# Fitting a nanobody to a plasmid pRiA4b ORF-3 family protein

The site on this bacterial pRiA4b ORF-3 family protein mixes two kinds of chemistry. Its strands and loops carry aromatic and aliphatic side chains, which gain from being covered, beside charged groups, which are costly to strip of water. A binder has to accommodate both on one surface. The structures and every effect on binding described here are computed, not measured.

Target sequence: MNNYLYQLKITLLKSKPPIWRRFTVPSTFTLDNLHDVVQIVMGWTDSHLHEFIIDAEHYTNDPEGYGDGLPSNKYRLNRLIFQEGQTFSYIYDFGDYWVHKIVVEKILPVDSTTEEGKEVTCITGKRASPPEDVGGIYGYMEFCEAIKDSEHKEHDSYVEWVGEDFDPNEFDIDYINIELDEYMSKSPNKR

Starting nanobody: QVQLQESGGGLVQPGGSLRLSCAASGSDSILFRMGWYRQVPGKERELVATITNTGVKYFADSARGRFTISRGNAKNTVYLQMNNLKPEDTAVYYCWSTEDVWDPEGTWGQGTQVTVSS

Predicted starting complex, target first:
Amino acid sequence: MNNYLYQLKITLLKSKPPIWRRFTVPSTFTLDNLHDVVQIVMGWTDSHLHEFIIDAEHYTNDPEGYGDGLPSNKYRLNRLIFQEGQTFSYIYDFGDYWVHKIVVEKILPVDSTTEEGKEVTCITGKRASPPEDVGGIYGYMEFCEAIKDSEHKEHDSYVEWVGEDFDPNEFDIDYINIELDEYMSKSPNKR
Amino acid sequence: QVQLQESGGGLVQPGGSLRLSCAASGSDSILFRMGWYRQVPGKERELVATITNTGVKYFADSARGRFTISRGNAKNTVYLQMNNLKPEDTAVYYCWSTEDVWDPEGTWGQGTQVTVSS
């Protein structure tokens, strides 16, 4: 098996302005490992089902969803990704239906590129991810309009619901990389 | 443009069963994903189940084990078989579909009422 480092760009579809992250993962990761990394870079809680769709095949963590689908924890990236520019989709939460486009930007030798020797790093990104359960991309647009306008009819309820100063433009790369380091420090048996 | 029409809703006693149907029109191709969501007044619309054009299924926890989902690809129809219905299943049930993986917006039906009460 060829061992590479993949530089990936993930973009939340229909986000305006675009919400996206650029990060690296080893080619030996399973799709379930990639899912964990995506949850961290997006700042989400892994409280919903996911799927990857690669070359019309569906990969998921839901045992009951297996029908014609495949288990995410049994397929490594180096069996599925072959070239720079290849794209695939990632869907998180079939209720809010967060659809992402993932682009393979670079395929690099594993020992050539990592800051401090790290294989899993967030390089850059833009904007905050929508809060969990906000109602999908259109619910998020409504939420953003409400929190920016103190005279909006739902301003006070959204501010109380989110429970903090939410800034749609916030991107805390240092926090993300701390969480990625913690993920990498865990035992493989603690997935 | 895709249009969705639900049918099969109604009044049923606890423990009973209903079968919902949804027919899509306005597409010359097999729809990528079809599914069912429900909404109780004053609450957010929530997932019940979805099914892809290749048969991969997802269920909300509240539906697992009691509901099944199936589809007929030739006619772009989707069915929700609901068994062992409970009062908390009372809601308007909406059919939803998307034509391709890159379209998160999709199309909604107008809904059908399911009422579970003695």

Numbering is sequential along each chain and follows no antibody scheme. In the starting model, the binder's CDR1 and CDR2 cover the region around target Glu51 and His58, its framework meets target Phe94, and its CDR3 reaches target Leu13, Tyr97 and Tyr138. Each round mutates the reference, meaning the best design so far, and is compared with it.

## Round 1: T98V

The CDR3 mutation T98V scores level with the starting design and is not kept. Valine replaces the threonine hydroxyl with a methyl group at nearly the same size, and both residues only graze target Tyr97. Binder Val56 loses contact with target Gly69, and binder Pro104 with target Tyr97, at no evident cost.

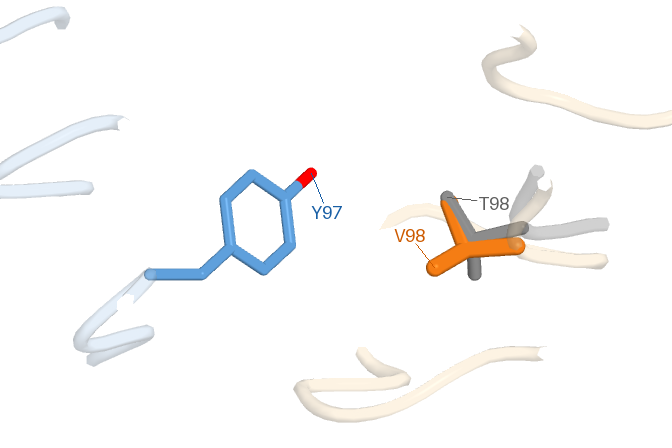
T98V beside target Tyr97, with the old side chain in gray, the new one in orange and the target in blue. The close-ups each come from a single predicted structure, whose polar contacts are dashed; a bond that most other predictions lack is treated as absent in the text.

## Round 2: Y58L+T98V

Y58L+T98V scores above the reference and replaces it. In CDR2, binder Tyr58 hydrogen-bonds to target Glu51 and lies against Thr60, Asp62 and Phe94. Leucine gives up the polar partners, keeps target Phe94 and adds Leu49, a nonpolar setting that suits it. Next door, the backbone of binder Lys57 gains hydrogen bonding to target Asp68, while binder Tyr37 settles against target Phe94.

Val98 still only skims target Tyr97. Since T98V alone is neutral, Y58L is the likely source of the gain, but both mutations carry forward.

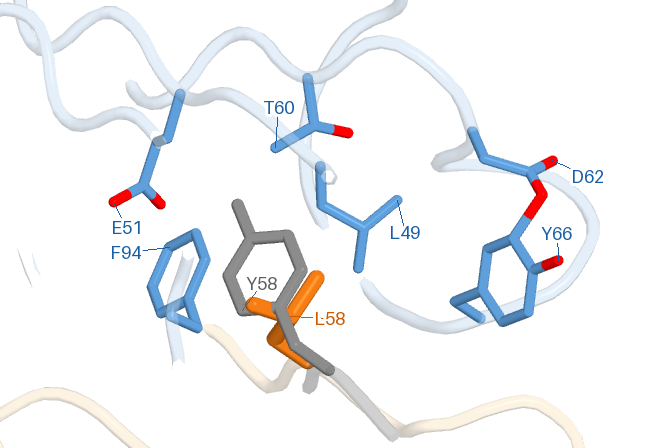
Y58L among target Leu49, Glu51, Thr60, Asp62, Tyr66 and Phe94.

## Round 3: R33H

With R33H in CDR1, the design scores far below the reference. Binder Arg33 forms a salt bridge with target Glu51 and a hydrogen bond to Tyr97, whereas the histidine variant cannot be placed reliably on the target. Histidine is shorter and mostly uncharged, so it probably cannot supply those interactions.

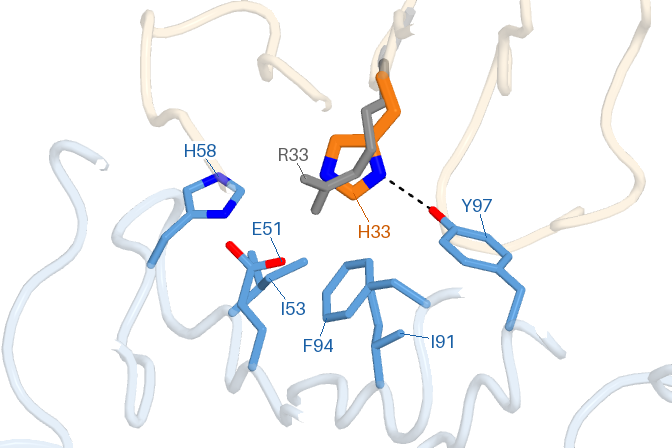
R33H with nearby target residues, including Glu51, Phe94 and Tyr97.

## Round 4: F32L

F32L, also in CDR1, scores far below the reference. Binder Phe32 rests on target Ile53 and His58, but leucine only brushes His58 and Tyr97. The backbone of binder Lys57 also loses its hydrogen bonding to target Asp68, and new packing elsewhere does not compensate. Being hydrophobic seems insufficient here without the reach of the phenyl ring.

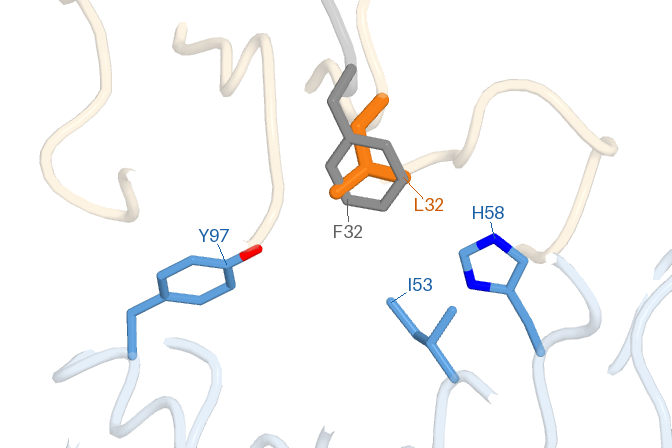
F32L next to target Ile53, His58 and Tyr97.

## Round 5: L58Y+W102F

Together, L58Y+W102F score far below the reference. The restored binder Tyr58 hydrogen-bonds to target Asp62 and contacts Gly65, Tyr66 and Phe94, leaving Leu49. In CDR3, Phe102 keeps the tryptophan's partners, target Leu13, Phe88, Ser89 and Lys101. Binder Lys57 loses hydrogen bonding and packing with target Asp68, and binder Glu44 comes near the like charge of target Asp133. This round alone cannot divide the loss between the mutations.

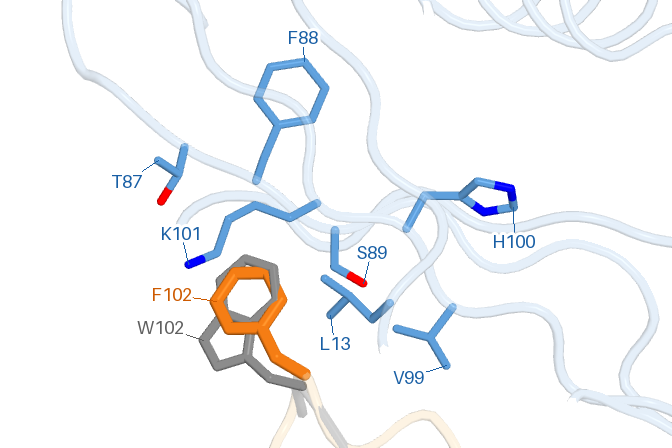
W102F among target residues including Leu13, Phe88, Ser89 and Lys101.

## Round 6: D103F+P104F

The CDR3 pair D103F+P104F scores far below the reference. Binder position 103 makes only glancing contact with either side chain. Pro104 lies against target Lys14 and Val99, while Phe104 keeps Lys14 and trades Val99 for Ile137 and Tyr138. Binder Trp102 also loses target Phe88. Removing the proline may loosen the loop, though neither mutation is tested alone.

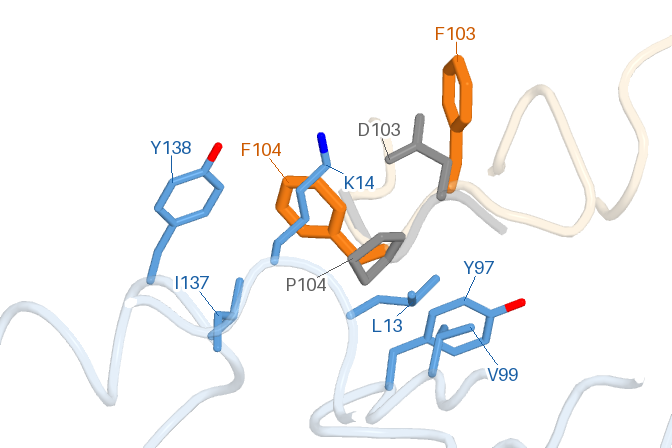
D103F+P104F near target Lys14, Tyr97, Val99, Ile137 and Tyr138.

## Round 7: R33G+V56I

R33G+V56I scores far below the reference and yields no dependable model of the complex. Glycine removes the side chain that links the binder to target Glu51 and Tyr97. Isoleucine adds bulk in CDR2, where Val56 meets target His58 and Asp68. Round 3 makes the missing arginine the likelier cause, and the effect of V56I stays unknown.

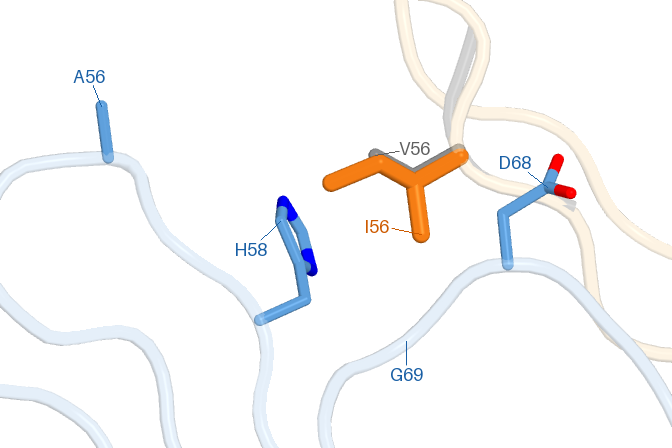
V56I laid onto the earlier design's pose, with target Ala56, His58, Asp68 and Gly69.

## Round 8: V56D

The V56D variant scores below the reference. Aspartate keeps the valine's contact with target His58 but loses Asp68, and the backbone of binder Lys57 drops a hydrogen bond to that same residue. Repulsion between the new carboxylate and target Asp68 is a plausible reason.

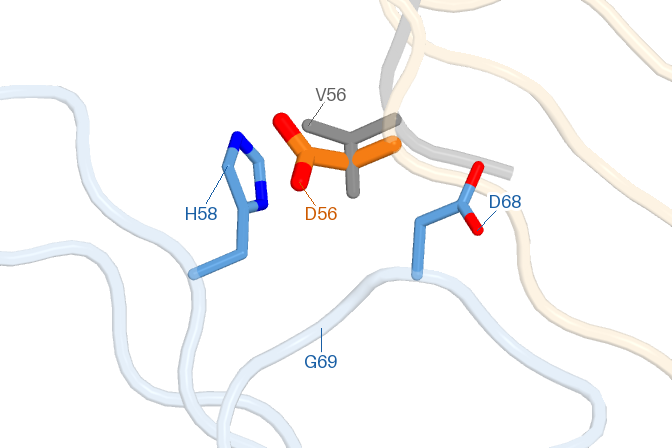
V56D beside target His58, Asp68 and Gly69.

## Round 9: T52H+F59I

Combining T52H+F59I in CDR2 gives a design that scores far below the reference. Binder His52 keeps the threonine's packing against target His58 and adds hydrogen bonds to Glu51 and His58. Binder Ile59 contacts target Tyr66, as Phe59 does. These contacts do not explain the drop, and either mutation could be responsible.

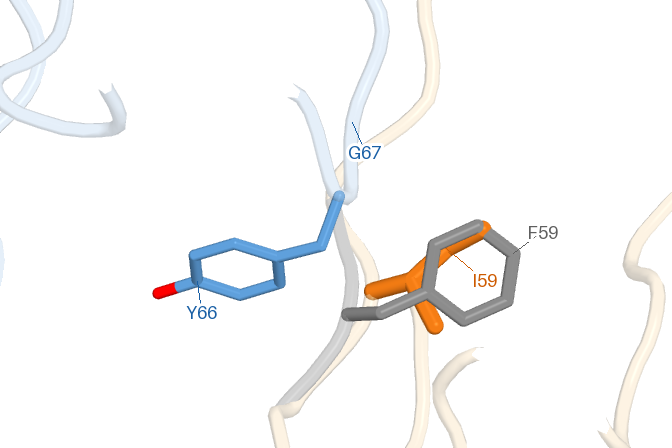
F59I alongside target Tyr66 and Gly67.

## Round 10: L58F

L58F scores below the reference. Phenylalanine keeps target Phe94 but exchanges Leu49 for the polar Glu51 and Thr60. Binder Lys57 loses packing and a backbone hydrogen bond with target Asp68. Both aromatic residues tried at binder position 58 miss target Leu49 and come with reduced contact at Asp68, suggesting that leucine lets this stretch of CDR2 sit better.

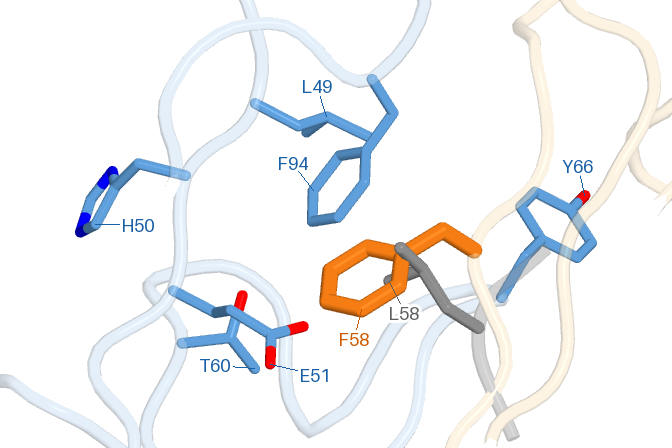
L58F among target Leu49, His50, Glu51, Thr60, Tyr66 and Phe94.

## Round 11: R33T

With R33T, the nanobody scores far below the reference, and its position on the target becomes uncertain. Threonine can form hydrogen bonds, but it is neutral and probably much too short to reach the arginine's partners, target Glu51 and Tyr97.

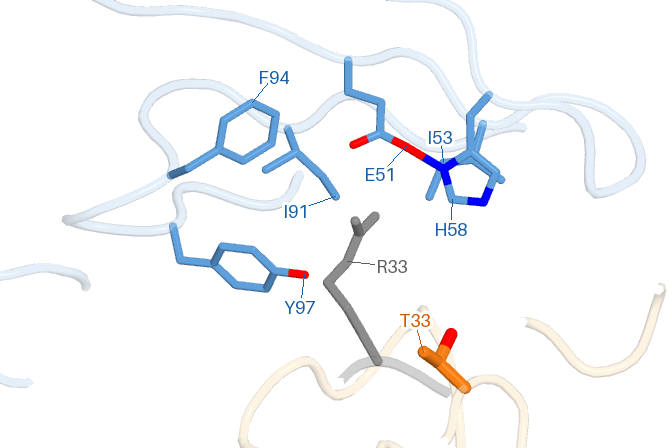
R33T with target Glu51, Ile53, His58, Ile91, Phe94 and Tyr97.

## Round 12: W96F

W96F in CDR3 scores far below the reference. Binder Trp96 leans on target Tyr97, whereas phenylalanine finds no consistent contact with the target. Binder Val98 now packs against that tyrosine, without making up the loss. The larger indole ring appears necessary to span the gap.

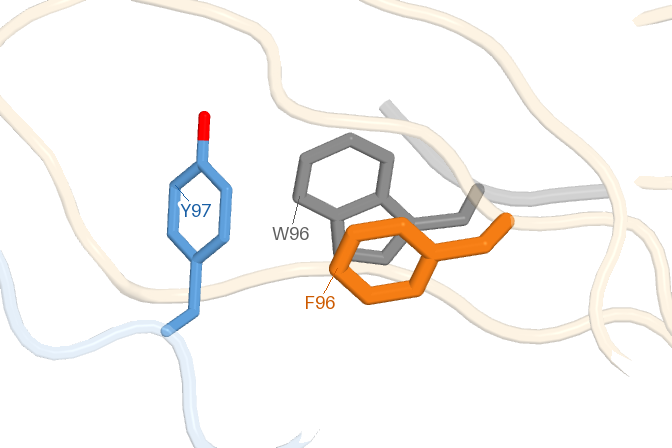
W96F near target Tyr97.

## Round 13: W102F

On its own, W102F scores far below the reference, so it could account for the result of round 5. Phenylalanine still contacts target Leu13, Phe88, Ser89 and Lys101, though a smaller ring may cover them less fully. In CDR2, binder Lys57 loses its salt bridge, packing and a backbone hydrogen bond with target Asp68. That change in another loop suggests a shift in how the whole nanobody sits.

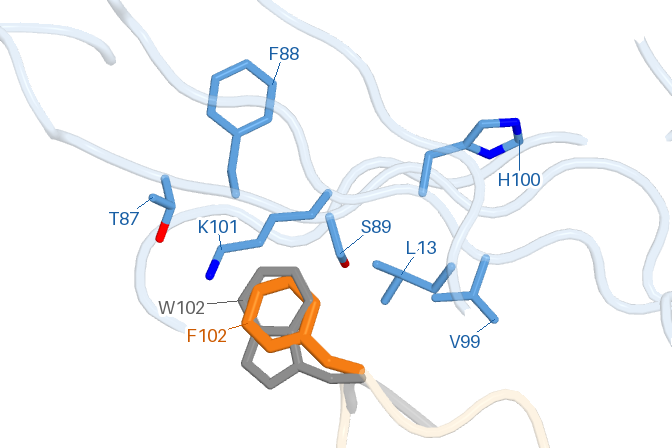
W102F with target Leu13, Thr87, Phe88, Ser89, Val99, His100 and Lys101.

## Round 14: E105L

E105L in CDR3 scores above the reference and is carried forward with Y58L+T98V. Binder Glu105 hydrogen-bonds to target Tyr138 and packs against it. Leucine gives up the hydrogen bond, keeps the packing and adds target Lys14. It probably suits the tyrosine ring and the lysine's hydrocarbon stem, while avoiding the cost of partly burying a carboxylate.

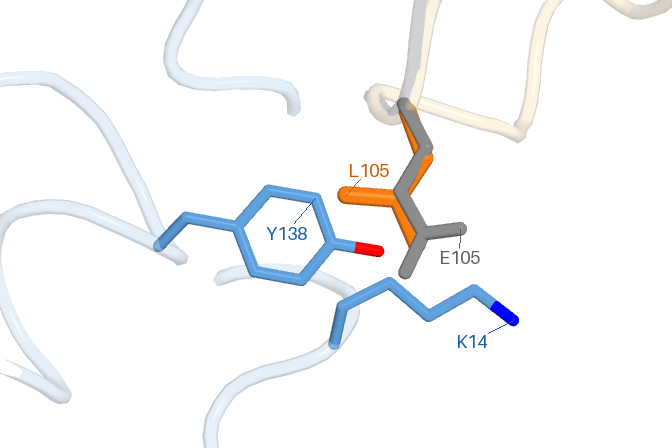
E105L beside target Lys14 and Tyr138.

## Round 15: F32H

Against the new reference, F32H scores below. Histidine makes only faint contact with target Ile53 and loses the phenylalanine's packing on His58. It is flat, but smaller and more polar. Taken with F32L, this suggests that the position favors a ring that is both broad and nonpolar.

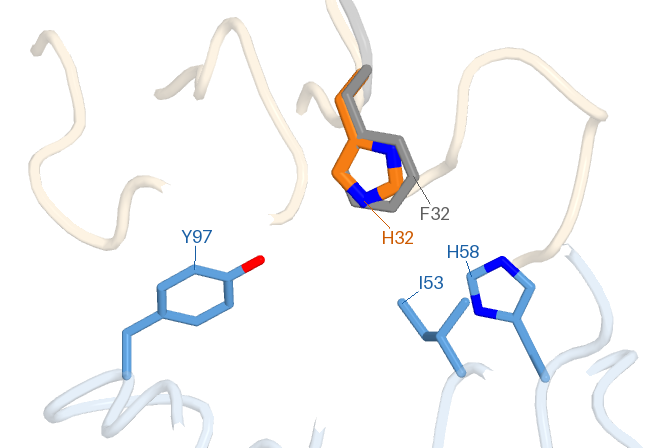
F32H next to target Ile53, His58 and Tyr97.

## Round 16: R33Y

The R33Y mutation scores far below the reference, with no trustworthy placement on the target. In the reference, binder Arg33 pairs with target Glu51 and both hydrogen-bonds to and lies along Tyr97. Tyrosine offers bulk and a hydroxyl but no positive charge, so size and polarity alone seem unable to replace arginine.

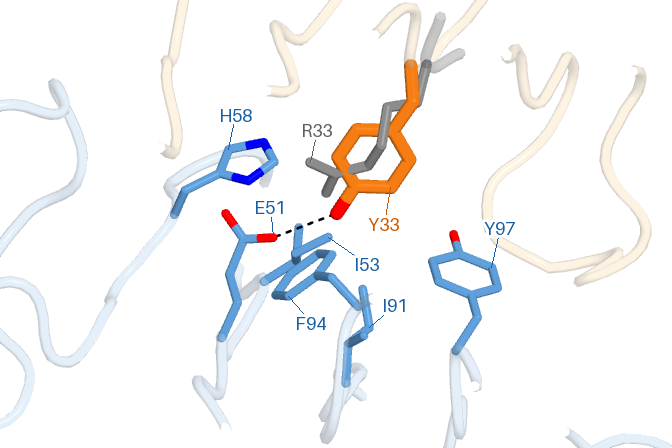
R33Y among target residues including Glu51, Phe94 and Tyr97.

## Round 17: V98Y+D103Q

V98Y+D103Q scores far below the reference, and no reliable complex emerges. Binder Val98 lightly touches target Tyr97, and Asp103 skirts target Lys14 and Tyr97, so lost contacts explain little. The new tyrosine might crowd the interface, or the aspartate might help shape CDR3, but the pair cannot separate these possibilities.

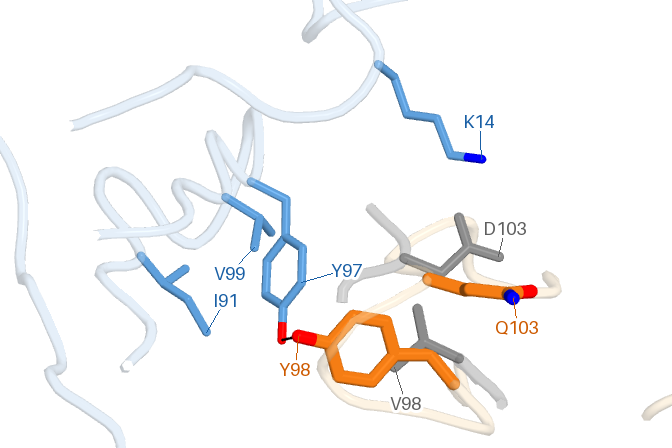
V98Y+D103Q near target Lys14, Ile91, Tyr97 and Val99.

## Round 18: R33Y+V56L

The R33Y+V56L variant scores far below the reference and has no well-defined bound position. R33Y does the same alone, presumably by breaking the links to target Glu51 and Tyr97. Whether leucine could replace binder Val56 against target His58 and Asp68 therefore remains open.

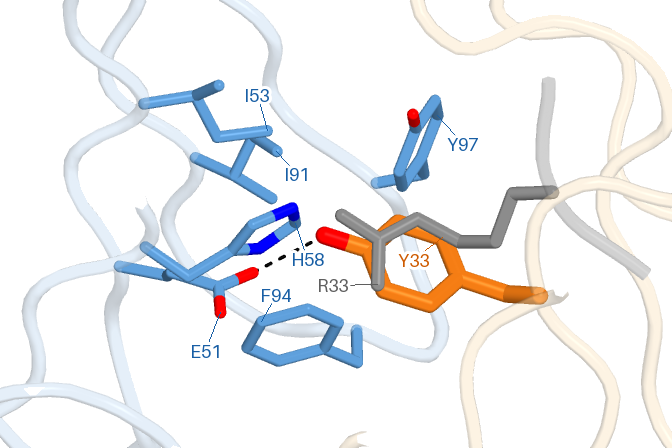
R33Y with target Glu51, Ile53, His58, Ile91, Phe94 and Tyr97.

## The resulting design: Y58L+T98V+E105L

The best design overall carries Y58L+T98V+E105L. It scores far above the starting nanobody, and its interface is predicted with confidence.

Final sequence: QVQLQESGGGLVQPGGSLRLSCAASGSDSILFRMGWYRQVPGKERELVATITNTGVKLFADSARGRFTISRGNAKNTVYLQMNNLKPEDTAVYYCWSVEDVWDPLGTWGQGTQVTVSS

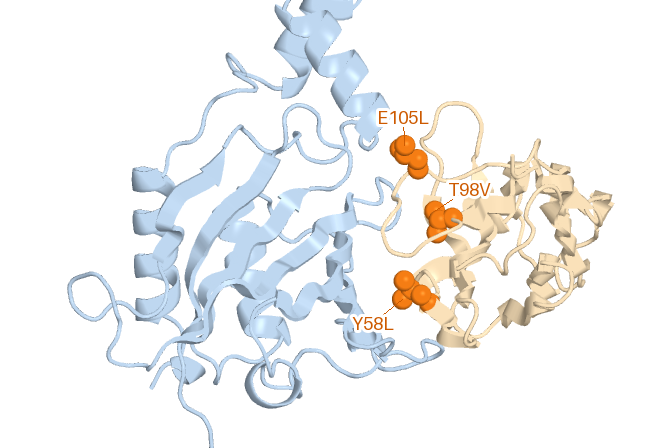
The whole final complex, with the target in pale blue, the binder in pale orange and the side chains of Y58L+T98V+E105L as orange spheres.

## What this target wants from a binder

The predictions favor an arginine at binder position 33, paired with target Glu51 and hydrogen-bonded to Tyr97. No variant lacking it gives a reliable complex. They also favor large aromatic side chains: binder Phe32 on target Ile53 and His58, Trp96 on target Tyr97, and Trp102 across target Leu13, Phe88, Ser89 and Lys101.

Predicted binding improves where leucine replaces a hydrogen-bonding side chain beside nonpolar surface: at binder position 58, against target Leu49 and Phe94, and at 105, against target Lys14 and Tyr138. Near target Asp68, the favored arrangement has an uncharged binder Val56 and a Lys57 engaged through both backbone and side chain. The binder's framework adds Tyr37 and Leu47 at target Phe94, and Arg64 at target Asp62, although no mutation tests these or Lys57.

The predictions argue against replacing Arg33, shrinking the aromatics at 32, 96 and 102, placing an acid at 56 or putting a ring at 58. Binder positions 52, 59, 103 and 104, and bulk at 98, deserve caution, but that evidence comes only from paired mutations. At this site, an added hydrogen bond is by itself a poor guide to better predicted binding.